A binder at this site must cover a mostly helical surface on which aliphatic and aromatic side chains lie among polar and charged ones. Burying nonpolar surface releases water, but burying a polar group is costly unless it finds a partner. The target is a fungal Zn(2)-Cys(6) binuclear cluster domain protein from Rhizoctonia solani AG-3, and the sequence may be just one domain of it.

Target sequence: MYFTFLTVDIVPGYVRLRKALPSFLHLVGADSTLYSEHPNGNLFVSLPRTLGVPRNELKRFLMYDTATALVLGIPPLVEYGYDGECHPASHGLEWIHGTPLTLVQAIAQVNSWRAGSRVPLNDWRVLEGRVLAWEPGPIVPDDENPGTGDVARLAVQESWRHAVLIYIYMGMWSFIS

Starting binder, 78 residues: MKSKEEEKEEIVPRLFELAEQFKKFLKEHKDNPGIKVSAAVAARVLTEYLGIPLSPDEKKKFRALIEEALDILEEPEE

Here is the predicted structure of the unmutated complex.
């Protein structure tokens, strides 16, 4: 079963992720540009700003937390905020198998909605538009057979586009009203 | 501003079209091992959300699409 395959690969990573959470929060807390405070006193981590810093350990945690929540269907470990612009320098850096920031931001917002987060979230039509406009990165010829390898890599990227669109439509249906 | 019924009328056609496109995509690329993770995620999401507010006829059609996609994913082989 494909579900079992995902859990075998992800569950050990989730344990490590939970153990890394205190260190992640310590590093974010040391940089006041990376988090904000709700009027109710709760803190949330800025996803676009955190992805924009040159600190791979922060990016990796955020990406794994986002991917794990999607794959396992559980709330993310961290509450993220989505206000602000994502820095261009944070694009093109891979997370799971080269998935770009655009898909990470969409997935994270659906995760936040499903977790009952009160942070402002983009409308699903905005997320749909970003995912549809996303241009896969065909540029990196990382094998010696660019013709066949390129087609296979494009198929992988298109598969993620399909998966994320499905997640948006299914996950944000009842977000409105 | 839109009611939940107006949102349904907008989302449901998109979802059915996308699910049909995804099924065709899986048939074309089922031998590509690189799509397995994303395809499994998509199938899980589709399966976990069968309870979205669809009419009985829509549920039947949607379930059939999910079962076809799962059959493709469960075929051995690469």
């Amino acid at each position: 079963m494909y579900f079992t395959f995902l859990t075998v690969d992800i569950v050990p990573g989730y344990v490590r992720l939970r153990k890394a959470l205190p260190s992640f929060l310590h590093l974010v807390g040391a940089d006041s540009t990376l988090y904000s405070e709700h009027p109710n006193g709760n803190l949330f981590v800025s996803l676009p700003r955190t992805l924009g810093v040159p600190r791979n350990e922060l990016k990796r945690f955020l990406m794994y937390d986002t991917a794990t929540a999607l794959v396992l269907g559980i709330p993310p470990l961290v509450e993220y905020g989505y206000d602000g612009e994502c820095h261009p320098a944070s694009h093109g850096l891979e997370w799971i198998h080269g998935t770009p920031l655009t898909l990470v931001q969409a997935i994270a917002q659906v995760n936040s909605w499903r977790a009952g987060s009160r942070v402002p979230l983009n409308d699903w039509r905005v997320l749909e538009g970003r995912v549809l406009a996303w241009e896969p990165g065909p540029i990196v010829p990382d094998d010696e057979n660019p013709g066949t390898g390129d087609v296979a890599r494009l198929a992988v990227q298109e598969s993620w586009r399909h998966a994320v669109l499905i997640y948006i439509y299914m996950g944000m249906w009842s977000f409105i009203s | 501003m839109k009611s939940k019924e107006e949102e349904k009328e907008e989302i449901v056609p998109r979802l059915f079209e996308l699910a049909e496109q995804f099924k065709k995509f899986l048939k074309e690329h089922k031998d590509n091992p690189g799509i397995k993770v994303s395809a499994a995620v998509a199938a899980r999401v589709l399966t976990e959300y069968l309870g979205i507010p669809l009419s009985p006829d829509e549920k039947k059609k949607f379930r059939a699409l999910i079962e076809e996609a799962l059959d493709i994913l469960e075929e051995p082989e690469e």

All structures here are generated by a model, and all binding effects are predicted from them rather than measured.

The binder has three helices. Helix 1 runs from the target's Trp124 and Arg125, past Tyr169, to Ala155. Helix 2 lies against the target's Ser159, Trp160, Leu70 and Met170, while helix 3 makes little contact. Each variant is built on the incumbent, the best design so far, and compared with it. The starting binder holds that place first.

With p.Ile11Phe, predicted binding is essentially unaffected. The binder's Ile11, in helix 1, packs against target Trp124, Tyr169 and Trp173, and phenylalanine meets the same rings. This aromatic patch seems to accept either hydrophobic shape, and the incumbent stays.

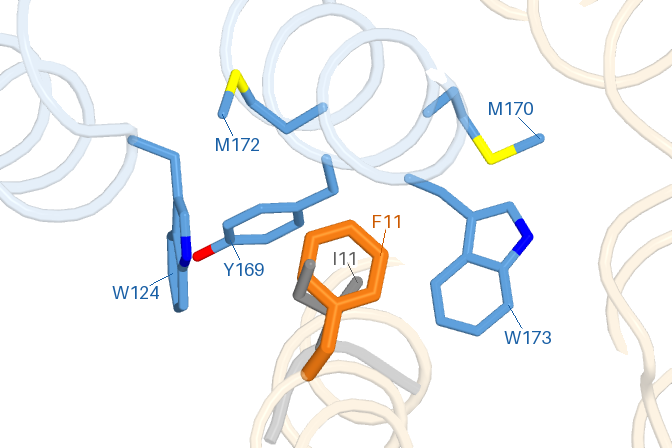
Close-up of p.Ile11Phe, with the old side chain in gray, the new one in orange and target residues, including Trp124, Tyr169 and Trp173, in blue. Dashes in these pictures mark polar contacts in a single prediction; the text follows the consensus of the predictions, so the two can differ.

The p.Ala42Leu variant is predicted to bind about as strongly as the incumbent. In helix 2, the binder's alanine rests on target Ala163, whereas leucine only grazes target Ile166. The pose shifts, bringing the binder's Phe22 and Val41 onto target Ala163 while other helix 2 contacts lapse. The extra bulk appears to be accommodated without profit, so it is not kept.

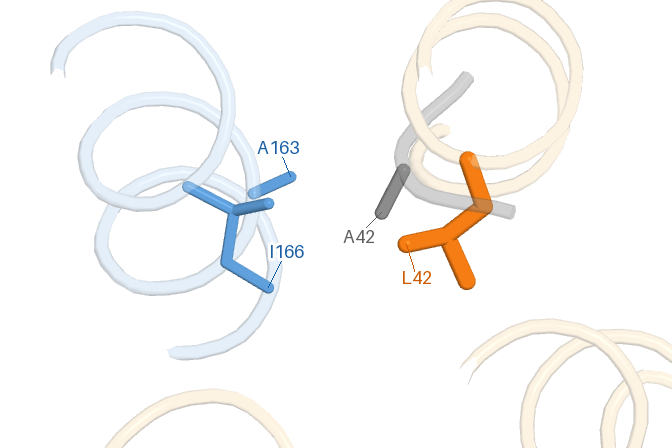
Close-up of p.Ala42Leu with target Ala163 and Ile166.

Relative to the incumbent, p.Asn32Met with p.Ala42Met is predicted to bind far worse. No reliable pose emerges. The binder's Asn32, in a loop, hydrogen-bonds to the backbone of target Ala152, a role methionine cannot fill, and the second methionine may crowd target Ala163. Either swap could be responsible, and both are dropped.

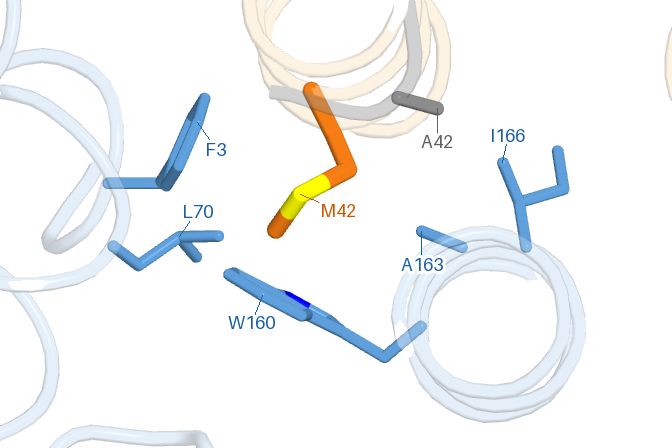
Close-up of p.Ala42Met with target residues including Trp160, Ala163 and Ile166.

Introduced into the incumbent, p.Leu46Asp loosens predicted binding. The binder's Leu46, in helix 2, packs against target Ile166, but aspartate makes no lasting contact. A short, charged side chain is presumably a poor substitute beside a hydrocarbon surface, and leucine stays.

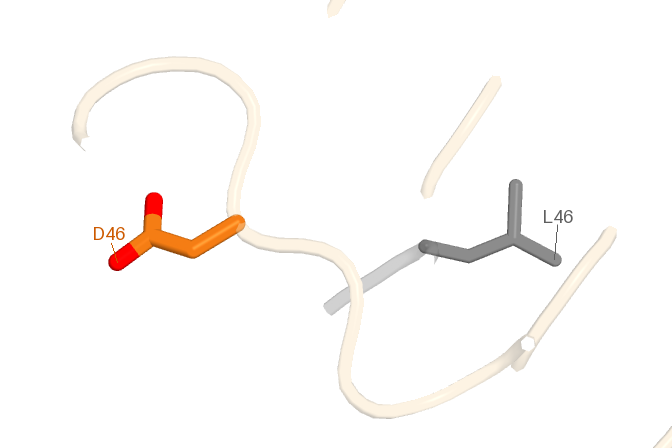
Close-up of p.Leu46Asp, with the old binder laid onto the new pose and no target residue near enough to draw.

The model estimates that p.Lys36Val leaves binding about the same. Neither side chain at this helix 2 position of the binder touches the target consistently, which likely explains why the charge can go unmissed. The incumbent is unchanged.

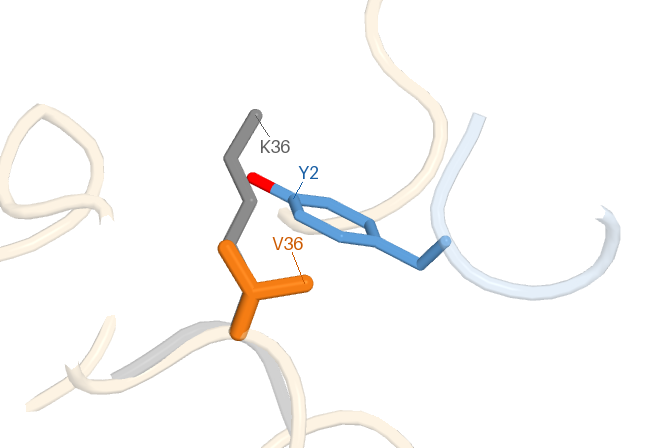
Close-up of p.Lys36Val with target Tyr2.

With p.Phe25Gln and p.Leu73Asn together, predicted binding suffers badly. The binder's Phe25, in helix 1, spreads across target Ala155, Glu158, Ser159 and His162, while its Leu73, in helix 3, has no regular target partner. The variant has no dependable pose and is discarded. Losing the broad ring is a tempting explanation, but the helix 3 swap could also matter, perhaps through the binder's own fold.

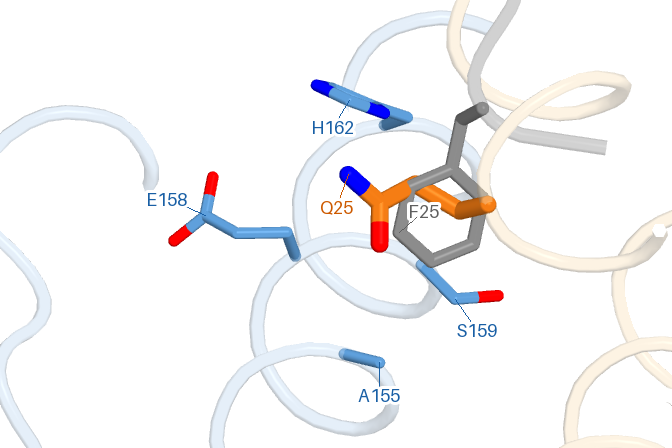
Close-up of p.Phe25Gln with target Ala155, Glu158, Ser159 and His162.

The p.Val41Asn variant is expected to bind far more weakly than the incumbent. The binder's Val41, in helix 2, packs against target Leu70, and with asparagine the model cannot place the binder with confidence. The two side chains are similar in size, so the likely trouble is a polar amide in a nonpolar contact, shedding water without gaining hydrogen bonds. Valine stays.

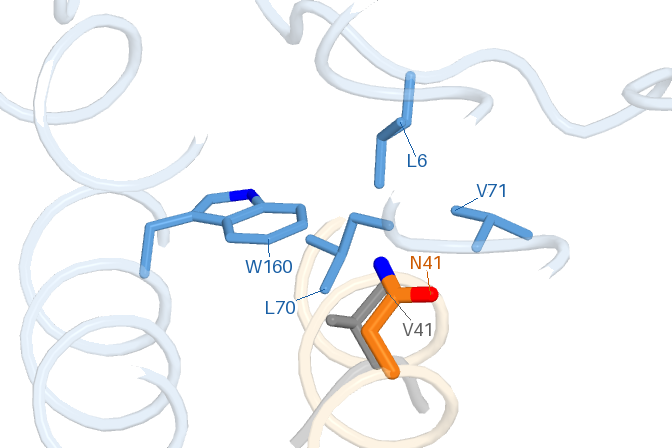
Close-up of p.Val41Asn with target Leu6, Leu70, Val71 and Trp160.

Compared with the incumbent, p.Arg14Tyr with p.Tyr49Asp is predicted to bind much worse. The binder's Arg14, in helix 1, lies against target Trp124 and Tyr169 and forms a salt bridge with Glu128. Its Tyr49, in helix 2, hydrogen-bonds to target Arg114 and packs against both that residue and Met170. The swaps remove a positive charge at one site and a ring at the other. With no convincing pose, their effects cannot be separated, and neither is kept.

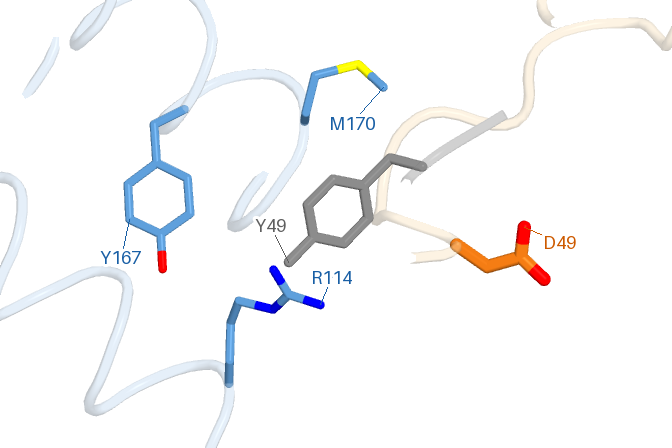
Close-up of p.Tyr49Asp with target Arg114, Tyr167 and Met170.

Built into the incumbent, p.Glu7Ile and p.Ser38Ile loosen predicted binding. In helix 1, the binder's Glu7 gives up a hydrogen bond to target Trp124 and a salt bridge with Arg125, and its replacement packs against target Met172 and Ile176. In helix 2, the binder's Ile38 retains serine's packing on target Ser159 and Trp160 and adds Val156, but cannot hydrogen-bond to Ser159. The new nonpolar contacts apparently fail to repay the lost polar ones, though the cost cannot be assigned to either swap. Both are dropped.

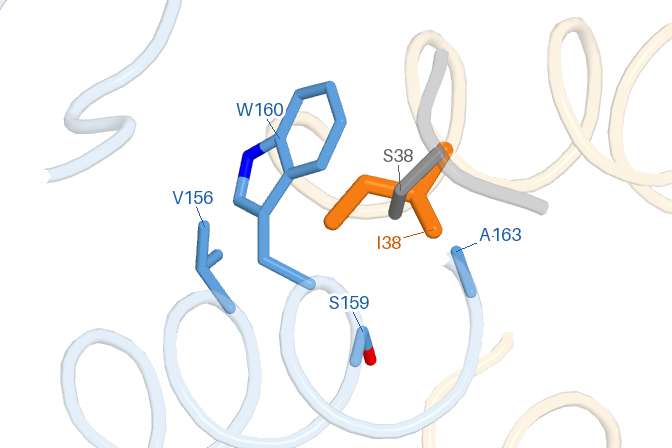
Close-up of p.Ser38Ile with target Val156, Ser159, Trp160 and Ala163.

The model estimates that p.Gln21Lys makes little difference to binding. Both glutamine and lysine only brush target His162 from the binder's helix 1, as befits a peripheral position. The incumbent stands.

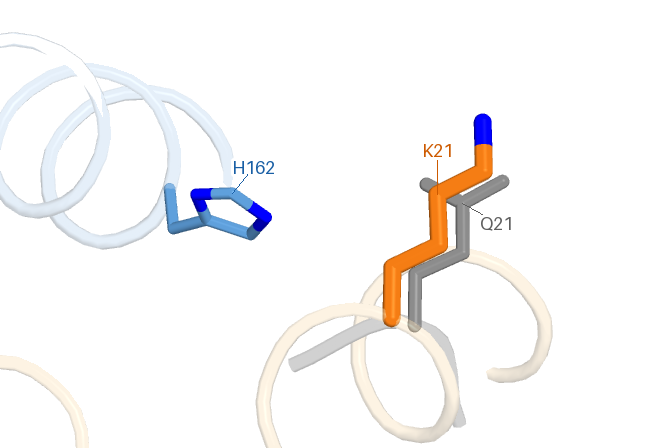
Close-up of p.Gln21Lys with target His162.

With p.Ser38Asn and p.Arg44Met, predicted binding suffers greatly. The binder's Asn38 preserves serine's hydrogen bond and packing partners. Further along helix 2, Met44 still meets target Phe3 and also packs against Val71, but loses arginine's hydrogen bonds to the backbone of target Leu70 and Val71. That loss is the most visible change, although asparagine's extra bulk may contribute. Neither swap is kept.

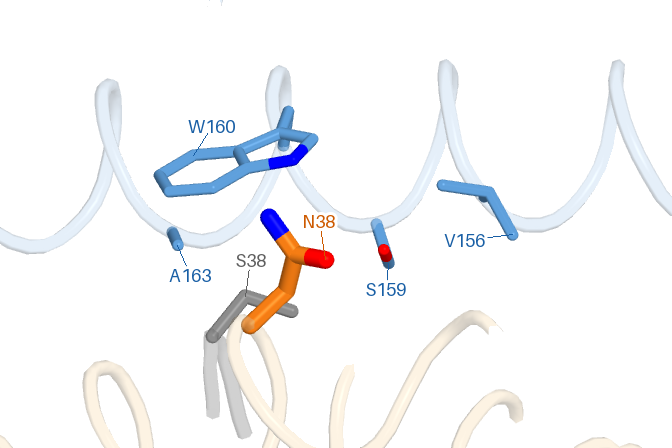
Close-up of p.Ser38Asn with target Val156, Ser159, Trp160 and Ala163.

The variant carrying p.Leu15Gln and p.His29Tyr is predicted to bind far more weakly than the incumbent. Both sites lie in the binder's helix 1, where Leu15 packs against target Tyr169 and Met170, and His29 against target Ala155. No trustworthy pose results. A polar amide may suit the first site poorly, or a larger ring the second, and the pair is dropped.

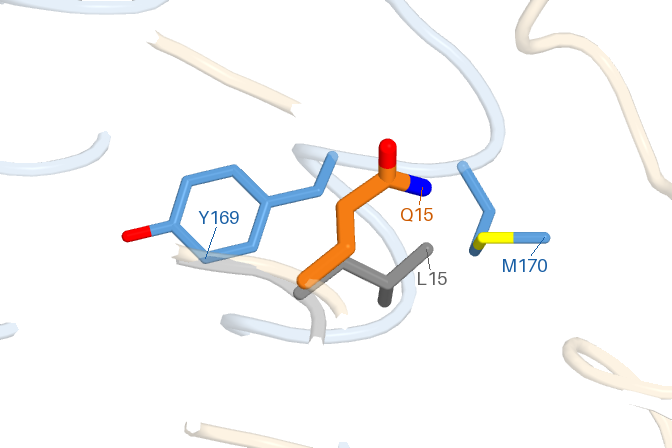
Close-up of p.Leu15Gln with target Tyr169 and Met170.

Relative to the incumbent, p.Ile35Thr is expected to bind more weakly. Early in helix 2, the binder's Ile35 covers target Ala155, Val156 and Ser159. Threonine keeps the branched shape but is smaller and more polar, and it no longer reaches Val156. Reduced hydrophobic burial plausibly explains the decline, and isoleucine stays.

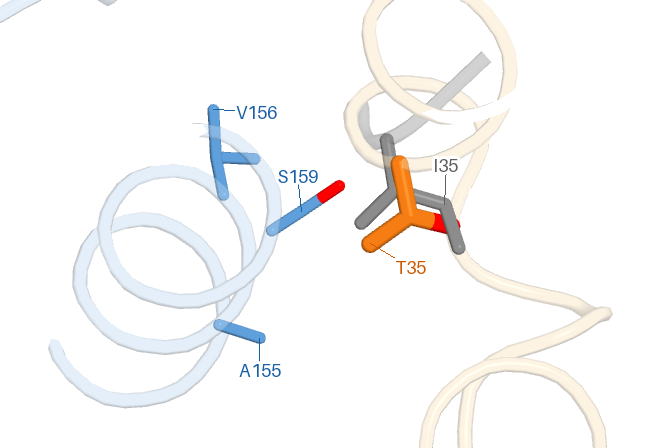
Close-up of p.Ile35Thr with target Ala155, Val156 and Ser159.

Introduced into the incumbent, p.Tyr49Phe tightens predicted binding. Without its hydroxyl, the binder's ring loses the hydrogen bond and packing with target Arg114, keeps Met170 and now meets Ser174. Elsewhere the binder's Ile11 moves from target Trp173 to Met172, and its Arg44 gains packing on target Val71 while nearing the like charge of Arg114. These mixed changes do not fully explain the gain. Perhaps the hydrogen bond never repaid the cost of taking the hydroxyl out of water. This variant becomes the incumbent, and Phe49 is carried forward.

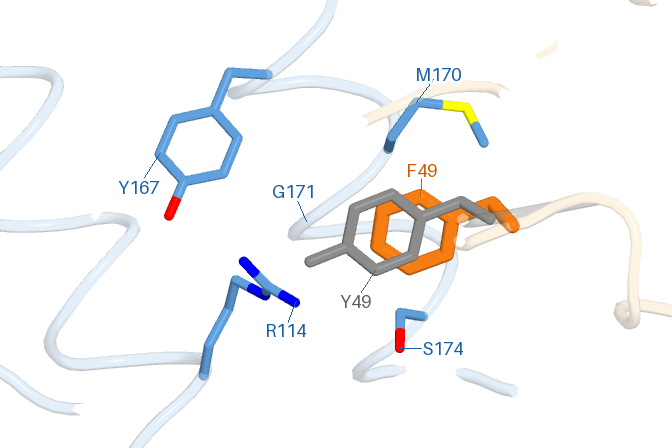
Close-up of p.Tyr49Phe with target residues including Arg114, Met170 and Ser174.

The model estimates that p.Arg14Lys leaves binding much as it is. Like arginine, the binder's lysine lays its hydrocarbon stem against target Trp124 and Tyr169 and pairs its charge with Glu128. Either long cation seems to serve, and the incumbent keeps Arg14.

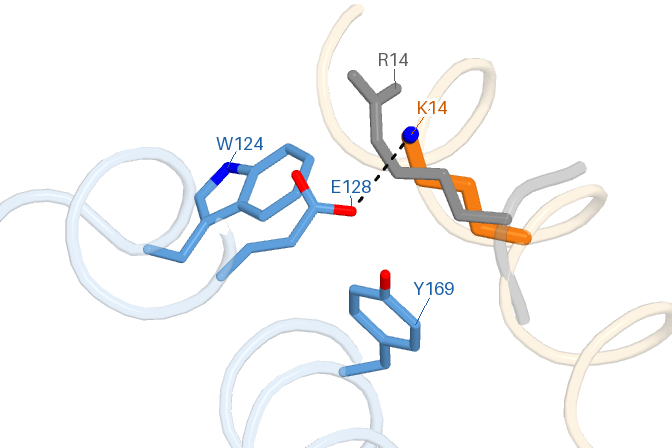
Close-up of p.Arg14Lys with target Trp124, Glu128 and Tyr169.

With p.Glu10Lys, predicted binding suffers severely. The binder's Glu10, in helix 1, packs against target Trp124 and forms a salt bridge with Arg125, whereas lysine holds no steady contact. The binder's Glu7 also loses its hydrogen bond to Trp124, and this end of the helix now meets target Trp173. Reversing the charge likely turns attraction to Arg125 into repulsion. Glutamate stays.

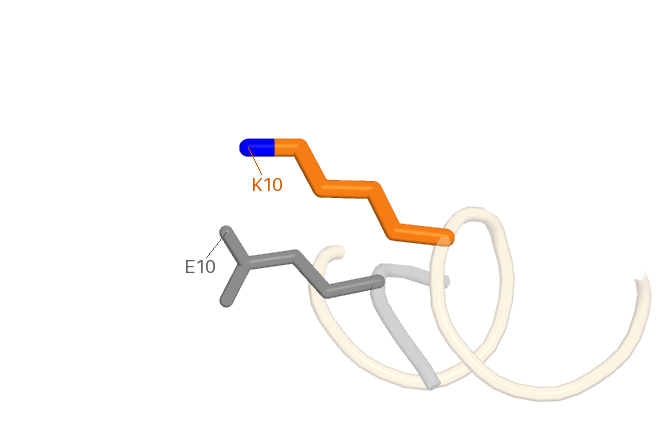
Close-up of p.Glu10Lys, with the old binder laid onto the new pose and no target residue close enough to show.

The variant with p.Ser38Gly and p.Val45Leu is expected to bind about as strongly as the incumbent. The binder's Gly38 loses the hydrogen bond to target Ser159 and barely reaches the surface. Also in helix 2, Leu45 keeps valine's contacts with target Tyr167 and Met170 and extends to target Leu70 and Ile166. A loss and a gain may cancel, or both swaps may be neutral. Either way, the serine's hydrogen bond looks dispensable in this combination. The incumbent is retained.

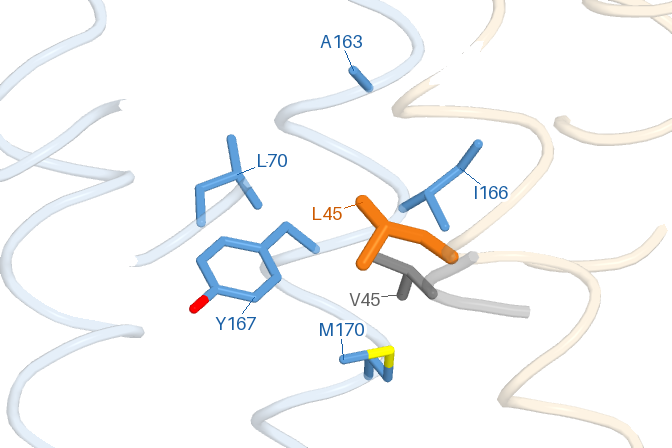
Close-up of p.Val45Leu with target residues including Leu70, Ile166, Tyr167 and Met170.

Relative to the incumbent, p.Arg14Lys with p.Phe22Tyr is predicted to bind more strongly. The binder's Lys14 again reproduces arginine's contacts. In helix 1, Tyr22 keeps phenylalanine's packing against target Ser159, His162 and Ile166 and adds a hydrogen bond to Ser159, although the binder's Arg44 loses its bond to the backbone of target Leu70. Since p.Arg14Lys alone makes little difference to the same incumbent, the tyrosine is the likely source of the gain. Both swaps are carried forward.

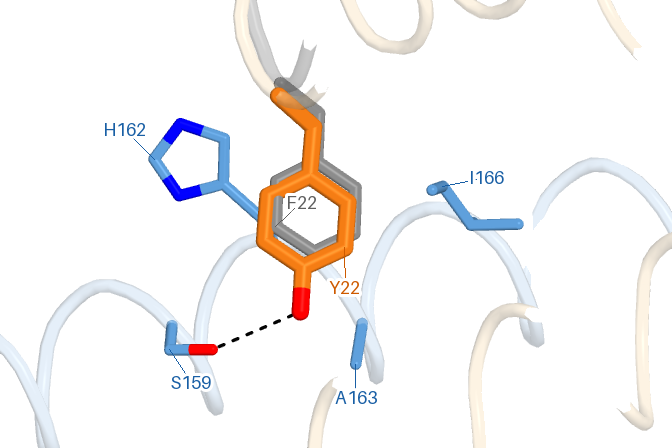
Close-up of p.Phe22Tyr with target Ser159, His162, Ala163 and Ile166.

This variant is the best design overall. It carries p.Arg14Lys, p.Phe22Tyr and p.Tyr49Phe, has a confidently modelled interface and is predicted to bind far better than the starting binder.

Final sequence: MKSKEEEKEEIVPKLFELAEQYKKFLKEHKDNPGIKVSAAVAARVLTEFLGIPLSPDEKKKFRALIEEALDILEEPEE

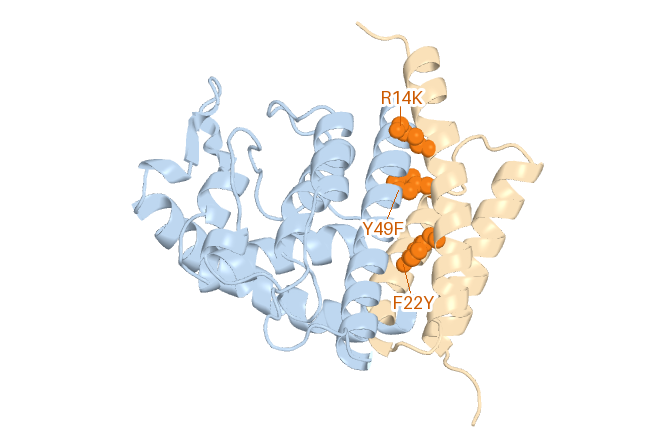
The whole final complex, with the target in pale blue, the binder in pale orange and the side chains that differ from the start as orange spheres.

For this target, the predictions favor a hydrophobic center with well-matched polar groups around it. The binder's Ile35, Val41 and Leu46, facing target Val156, Leu70 and Ile166 respectively, should stay nonpolar, since a polar swap at each weakens predicted binding. Binder Ile11, Leu15, Leu18 and Val45 extend this surface over target Tyr169 and Met170, though added bulk at positions 11, 42 and 45 brings no evident reward.

Hydroxyls need judging site by site. The predictions favor tyrosine at binder position 22, where it reaches target Ser159, but phenylalanine at position 49, beside target Met170. They also favor an acid at position 10 for target Arg125, and accept either lysine or arginine at position 14 for target Glu128. Binder positions 21 and 36 appear tolerant.

The binder's Glu7, Leu15, Phe25, Asn32 and Arg44 are worth preserving, although the evidence for each comes only from paired swaps. The clearest things to avoid, on these predictions, are polar side chains in the hydrophobic contacts of helix 2 and a positive charge at binder position 10, facing target Arg125.